The binder covers a patch of acylphosphatase where a glycine-rich loop runs into the start of a helix, beside a second loop that carries a leucine and arginines. The target comes from a bacterium of the Terrabacteria group, and the binder is a helical miniprotein of 71 residues.

Target sequence: MKRRIVALVSGRVQGVGYRAFARKHAVELGLAGYAENLPDGRVEVVAEGPEDALEHFLHFLRQGPRLSRVESVEVQWSDPVGLEGFHVY

Starting binder: SIENFSPEEFEKLMKEYGDEYYKEFVEDFGEEVAKEMTAEEIFQVVIDLRKLKKKNPEKYKKKMEELKKEQ

Predicted complex (target, then binder):
């Protein structure tokens, strides 16, 4: 059954390749959504797909790429809205 | 985003400019860091830093100091 997450990622997470990292793992897990830099310095990651795939995705989001330092990932779960593809904004 | 490129357009850019972006990244952060990252991650860092340098050179300098200190 498909679910949706909105993850708000805090820390040293912009300008470190975080959105590219998120897209790579989302594509590998078959997830749709996007990753977007927010004006306040956080990265918003929205993903839709099977719940188990989303849990694996969250594991990667908490890790981040080599240059990052992820301090927190705040997650809200909801019903999907039918996103297609995974985009970087 | 990376100037709203489609996945196909981004891949073409990586193929055409990948050596330049990789070289620029290695000059700033070293090959050992680059080996731990994907090409897409590296290119995004380079593109983002180029944009930051253009918009706010003081913030760029602070960002570079921060990133290099962690190495």
């Amino acid at each position: 059954m498909k679910r949706r997450i909105v993850a708000l990622v805090s820390g040293r997470v912009q300008g470190v390749g975080y959105r590219a990292f998120a897209r790579k793992h989302a594509v590998e897990l078959g997830l749709a959504g996007y990753a977007e830099n927010l004006p306040d310095g956080r990265v918003e990651v929205v993903a839709e797909g099977p719940e188990d795939a989303l849990e694996h995705f969250l594991h990667f989001l908490r890790q981040g790429p080599r240059l990052s330092r992820v301090e927190s990932v705040e997650v809200q779960w909801s019903d999907p809205v039918g996103l297609e593809g995974f985009h970087v904004y | 985003s990376i100037e709203n490129f489609s996945p196909e357009e981004f891949e073409k850019l990586m193929k055409e400019y990948g050596d330049e972006y990789y070289k620029e990244f290695v000059e700033d952060f070293g090959e050992e860091v680059a080996k731990e990252m994907t090409a897409e991650e590296i290119f995004q860092v380079v593109i983002d830093l180029r944009k930051l340098k253009k918009k706010n050179p003081e913030k760029y300098k602070k960002k570079m100091e921060e990133l290099k200190k962690e190495q």

At the start, the binder's third helix lies against target V16 to F21. Its first two helices reach the loop holding target R66 and L67, and its fourth helix meets target R12 and Q14. Each round mutates the running best, which is initially the starting binder. All structures and binding effects here are computed, and only experiments could confirm them.

Round 1. What does P7D do in the binder's first helix?

Result: The mutation is predicted to strengthen binding. Proline only grazes target R23, whereas aspartate forms a salt bridge with it. The added charge pair is the likely source of the gain, and D7 joins the running best.

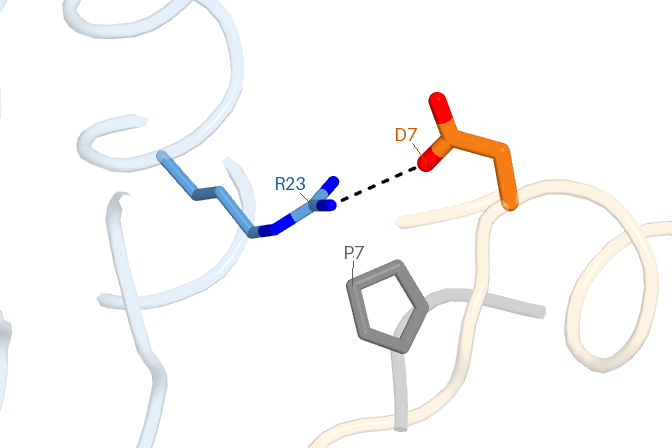
P7D beside target R23, with the old side chain in gray, the new one in orange and the target's residues in blue. Throughout, dashed lines are the polar contacts of just the one model drawn; the text counts only contacts that most of the models share.

Round 2. How does Q44N+V45I fare in the third helix?

Result: The variant is far less likely to bind, by the model, and is dropped. Binder Q44 rests against target G17, R19 and A20 and hydrogen-bonds to the backbone of R19 and A20, while binder V45 touches target V16 and L67. The variant cannot be placed reliably on the target. Asparagine may be too short or isoleucine too bulky, but their effects cannot be separated.

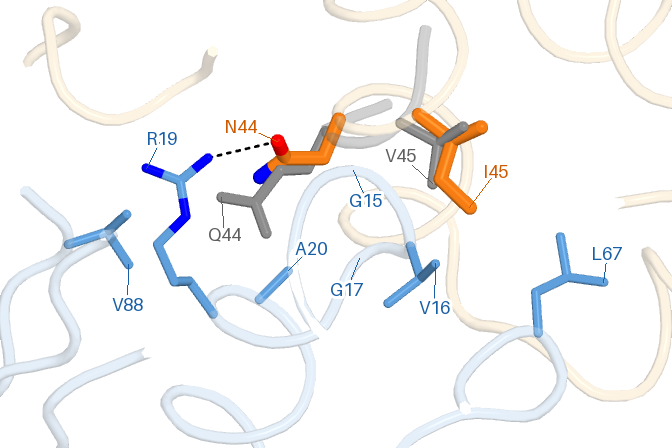
Q44N+V45I among target V16, G17, R19, A20 and L67.

Round 3. What follows from K63V in the fourth helix?

Result: It is predicted to weaken binding, so K63 stays. The lysine hydrogen-bonds to the backbone of target Q14. Valine, short and nonpolar, finds no lasting contact, and the backbone hydrogen bond from binder E66 to target R12 also disappears, suggesting a looser fourth helix.

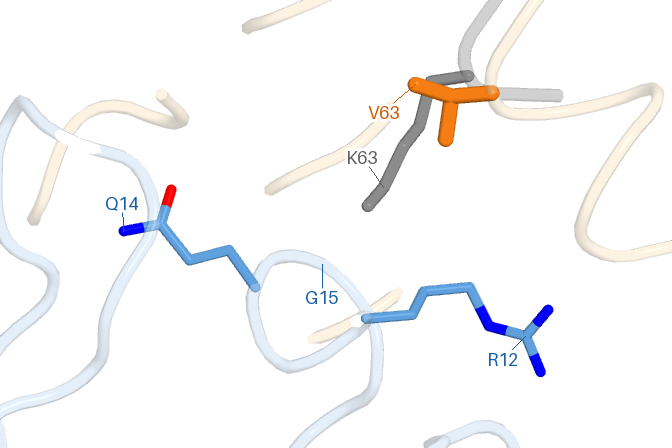
K63V near target R12, Q14 and G15.

Round 4. One turn along that helix, what is the effect of L67K?

Result: It is computed to be strongly unfavorable and is discarded. Binder L67 leans on target R12, and with lysine there the model finds no dependable bound arrangement. Putting a positive charge beside an arginine plausibly turns a packing contact into repulsion.

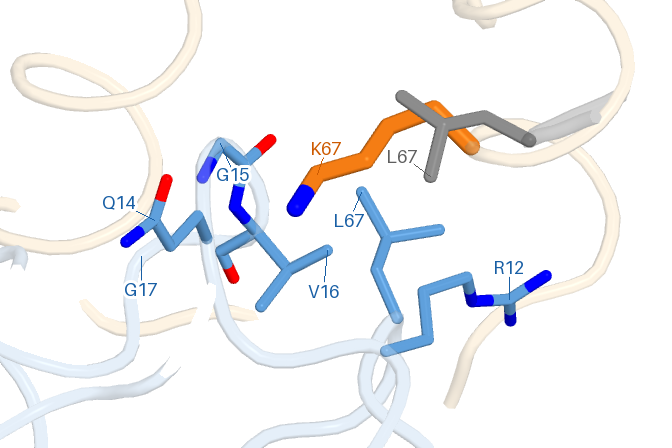
Binder L67K overlaid on the earlier design's pose, near target R12, Q14, V16 and L67.

Round 5. What happens with D48Y in the third helix?

Result: Binding is predicted to weaken greatly, and D48 remains. The aspartate sits against target G15 and forms a salt bridge with target R19, while the variant's placement is uncertain. Tyrosine gives up the charge and may also be too large to sit so near the target's loop.

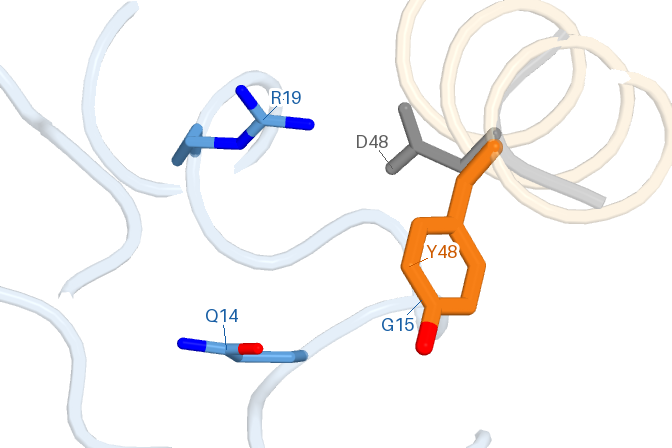
D48Y overlaid on the earlier design's pose, with target Q14, G15 and R19.

Round 6. How does the binder respond to L67S?

Result: By the model, it becomes far less likely to bind, so leucine is retained. Serine makes no stable contact in place of leucine's with target R12, and that arginine also loses its hydrogen bond to the binder E66 backbone and its packing with binder E70. New contacts from binder F29 to target L67 and from binder K63 to target G15 do not compensate. Together with L67K, this suggests that the position needs nonpolar bulk.

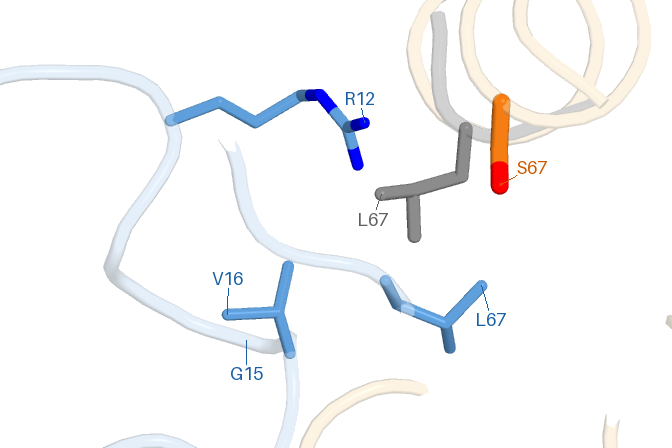
Binder L67S with target R12, G15, V16 and L67.

Round 7. What does Q44E change in the third helix?

Result: The mutation is computed to be favorable and is carried forward. Glutamate keeps glutamine's contacts with target G17, R19 and A20, and adds a hydrogen bond to the backbone of target Y18 and a salt bridge with target R19. The first turn of a helix exposes backbone NH groups, so a negative charge probably suits this spot, especially with an arginine alongside.

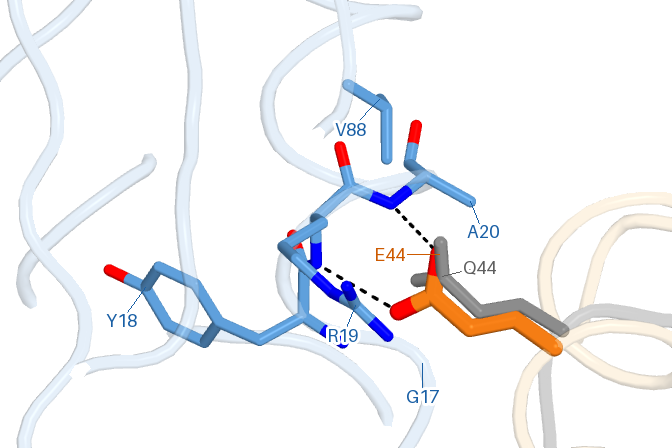
Q44E with target G17, Y18, R19, A20 and V88.

Round 8. What comes of E41D+E44D in the same helix?

Result: The pair is predicted to weaken binding sharply, and both glutamates stay. Binder E41 lies against target A20 and F21, and binder E44 reaches the backbone of target Y18 to A20. With aspartates, no trustworthy pose emerges. The charge is unchanged, so lost reach is a reasonable explanation, though either position could be responsible.

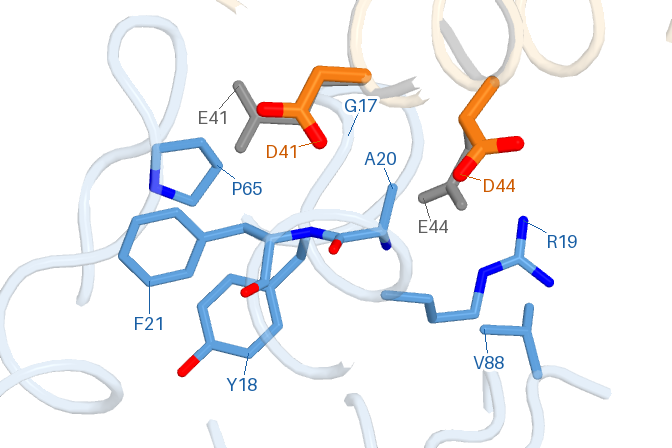
E41D+E44D overlaid on the earlier design's pose, with target G17 to F21, P65 and V88.

Round 9. How does M37L fare in the loop between the second and third helices?

Result: The variant is less likely to bind, by the model, and is set aside. Methionine touches both R66 and L67 of the target, but leucine reaches only R66. Farther off, target R12 loses its hydrogen bond to the binder E66 backbone and its packing with binder E70. The longer, unbranched methionine may span the target's loop more easily.

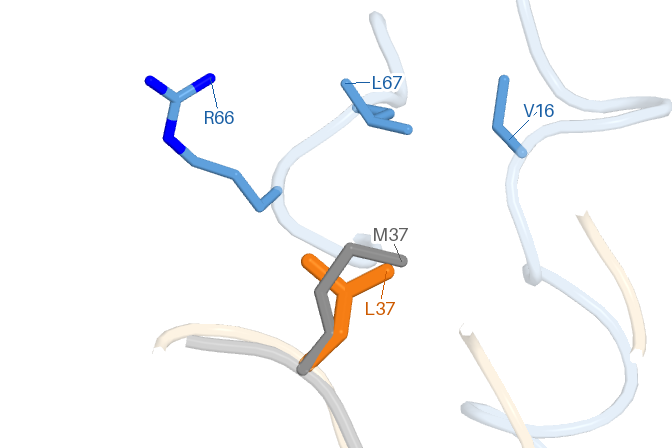
M37L beside target V16, R66 and L67.

Round 10. What is the effect of F25P+Q71H, in the first helix and at the C terminus?

Result: The combination is computed to be highly unfavorable and is not kept. Binder F25 rests on target L67, while binder Q71 only brushes target R66 and L67. The model cannot settle on a placement for the variant. Proline removes the aromatic ring and tends to break helices, making it the likelier cause, although this round does not isolate it.

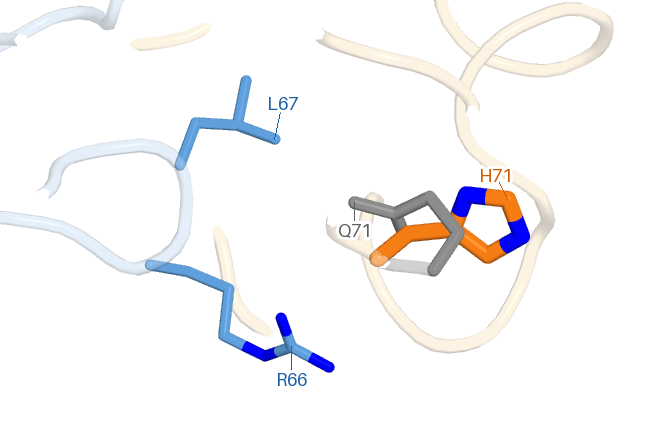
Q71H near target R66 and L67.

Round 11. Back in the third helix, what does E44Y do?

Result: It is predicted to weaken binding greatly, so E44 is retained. Tyrosine touches target A20 and V88 but loses glutamate's backbone hydrogen bonds and its salt bridge with target R19. Binder E40 gains contacts with target A20 and R23, and binder E70 with target R69, yet these apparently cannot replace a carboxylate at the start of the target helix.

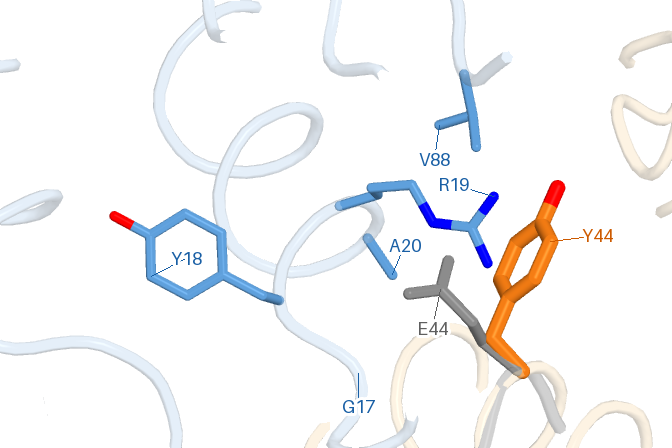
E44Y with target G17, Y18, R19, A20 and V88.

Round 12. What happens with F25V in the first helix?

Result: The model makes this variant far less likely to bind, and F25 stays. Valine does not maintain the ring's contact with target L67. Binder M37 also comes away from target R66, and binder E41 from target A20, although binder Q71 gains a hydrogen bond to target R66. The large ring may help seat the surrounding interface.

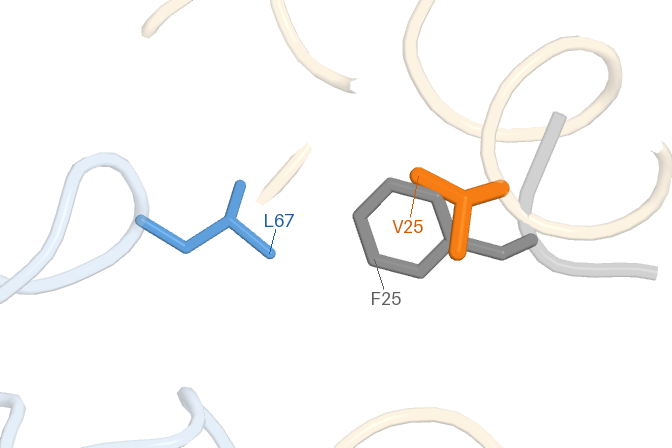
F25V beside target L67.

Round 13. How does M37W+Q71E fare, in the loop before the third helix and at the C terminus?

Result: It is computed to be strongly unfavorable, leaving the running best unchanged. Binder M37 nestles against target R66 and L67, which binder Q71 only skims, and the variant has no reliable pose. Tryptophan may crowd this space, but a contribution from Q71E cannot be excluded.

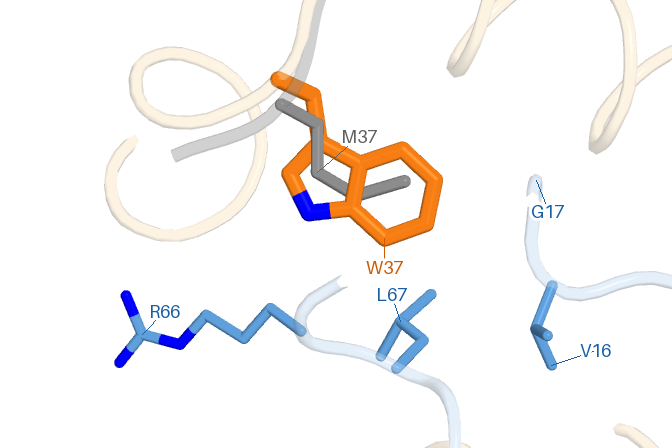
M37W with target V16, G17, R66 and L67.

Round 14. What follows from K15N in the first helix?

Result: Predicted binding is essentially unchanged, and the running best keeps K15. Neither lysine nor asparagine makes a persistent contact with the target, which fits a position outside the interface.

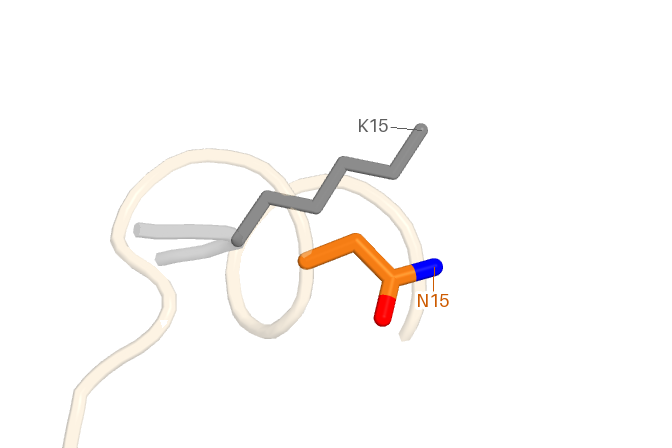
K15N with the old binder overlaid on the new pose and no target residue near enough to draw.

Round 15. What does K63L+L67F do in the fourth helix?

Result: The pair is predicted to strengthen binding, and both mutations enter the running best. Binder L63 trades lysine's hydrogen bond to target Q14 for packing against target R12. Binder F67 keeps leucine's contact with target R12 and extends to target V16 and L67. Binder E66 now meets that arginine through a salt bridge instead of a backbone hydrogen bond, while binder E70 loses its packing there. Broader nonpolar contact probably explains the gain, but neither mutation is tested alone.

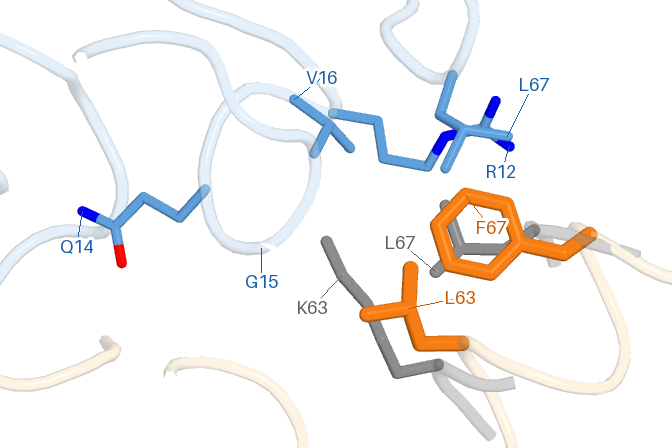
Binder K63L+L67F with target R12, Q14, G15, V16 and L67.

Round 16. How does the binder respond to F25M?

Result: It is less likely to bind, by the model, so phenylalanine remains. Methionine makes only glancing contact with target L67, where the ring sits firmly. Binder M37 loses target R66, though binder E40 gains a salt bridge with target R23. The penalty is smaller than with valine, perhaps because methionine fills more of the ring's space.

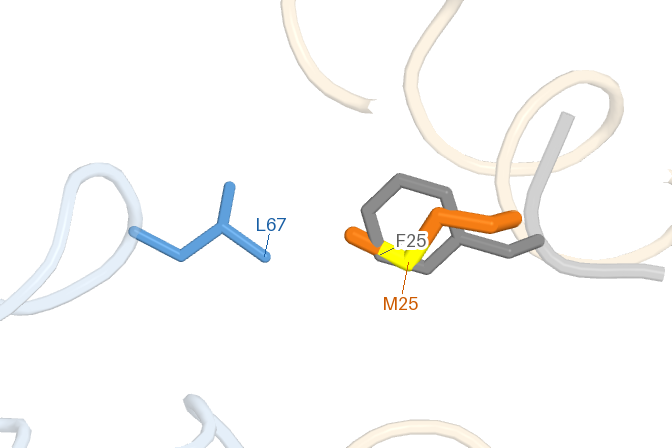
F25M beside target L67.

Round 17. What is the effect of D7P, which restores the starting residue?

Result: The variant is about as likely to bind, by the model, and D7 stays. Proline loses the salt bridge with target R23 and makes no lasting contact of its own. The contacts do not explain why this costs so little after the gain in round 1, though the bridge may matter less alongside the later mutations.

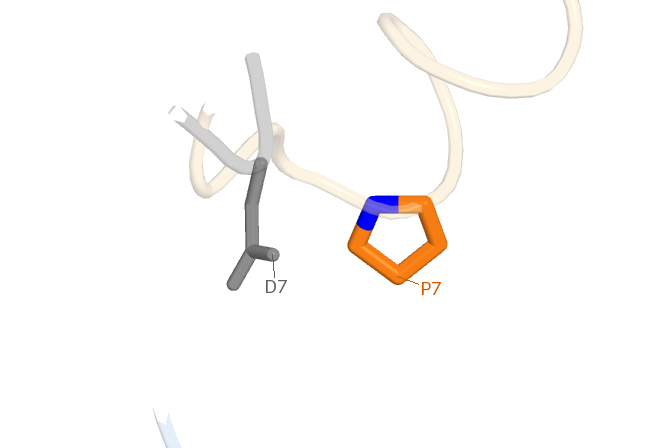
D7P with the old binder overlaid on the new pose and no target residue near enough to draw.

Round 18. What comes of E41I in the third helix?

Result: It is computed to be highly unfavorable and is dropped. Like glutamate, isoleucine touches target A20 and F21, but the binder shifts. Binder F25 and F29 leave target L67 and binder V33 leaves target R66, while binder Y17 and E20 take up contacts with those target residues. The branched, nonpolar side chain may seat the third helix differently, disturbing the interface even though its own partners are unchanged.

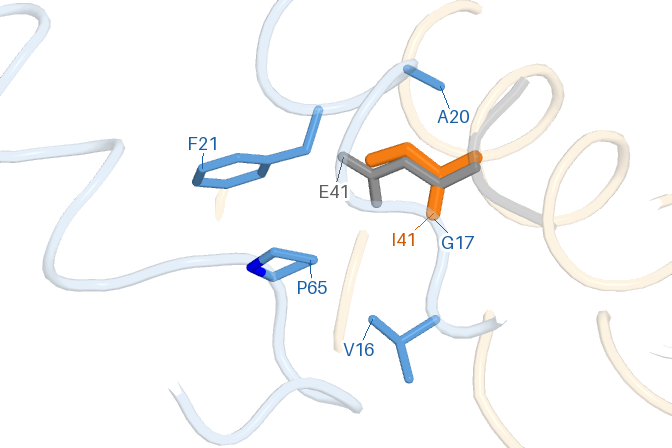
E41I with target V16, G17, A20, F21 and P65.

The overall best design carries P7D+Q44E+K63L+L67F. By the model, it is far more likely to bind than the starting binder, and its interface is predicted with confidence.

Final binder: SIENFSDEEFEKLMKEYGDEYYKEFVEDFGEEVAKEMTAEEIFEVVIDLRKLKKKNPEKYKKLMEEFKKEQ

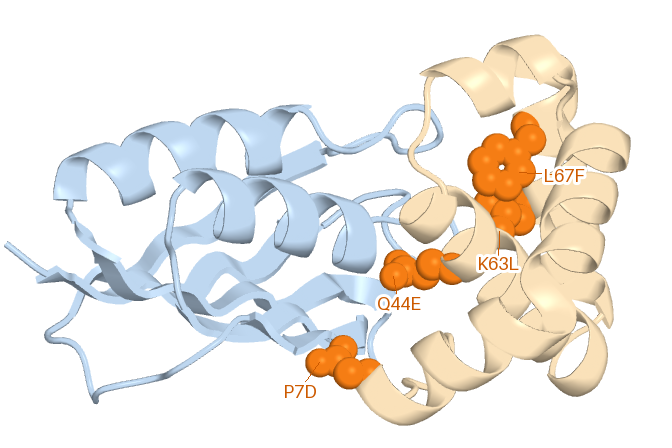
The whole final complex, with the target in pale blue, the binder in pale orange and the side chains that differ from the start as orange spheres.

Against this target, the predictions favor acidic side chains around the start of the target helix. Glutamate at binder position 44 reaches the backbone of target Y18, R19 and A20 and pairs with the charge of R19, as does binder D48. Binder E41 lies against target A20 and F21. Tyrosine at binder position 44 or 48, isoleucine at 41 and shortening both glutamates together are all strongly disfavored.

Around target V16, L67 and R12, the predictions favor well-fitted nonpolar side chains: binder F25 and M37, and binder L63 together with F67. They argue against replacing the ring at binder position 25 with valine or methionine, against leucine at 37, and against a small polar or positively charged residue at 67.

At the rim, binder D7, E36, E66 and E70 pair with target arginines, although only position 7 is varied and its benefit appears to depend on context. The binder's N terminus also touches target Q14, R19, N37, P39 and Y89, with an untested contribution. Overall, the predictions favor a binder that holds a glutamate against the exposed backbone of the target helix and covers the neighboring nonpolar patch with aromatic rings.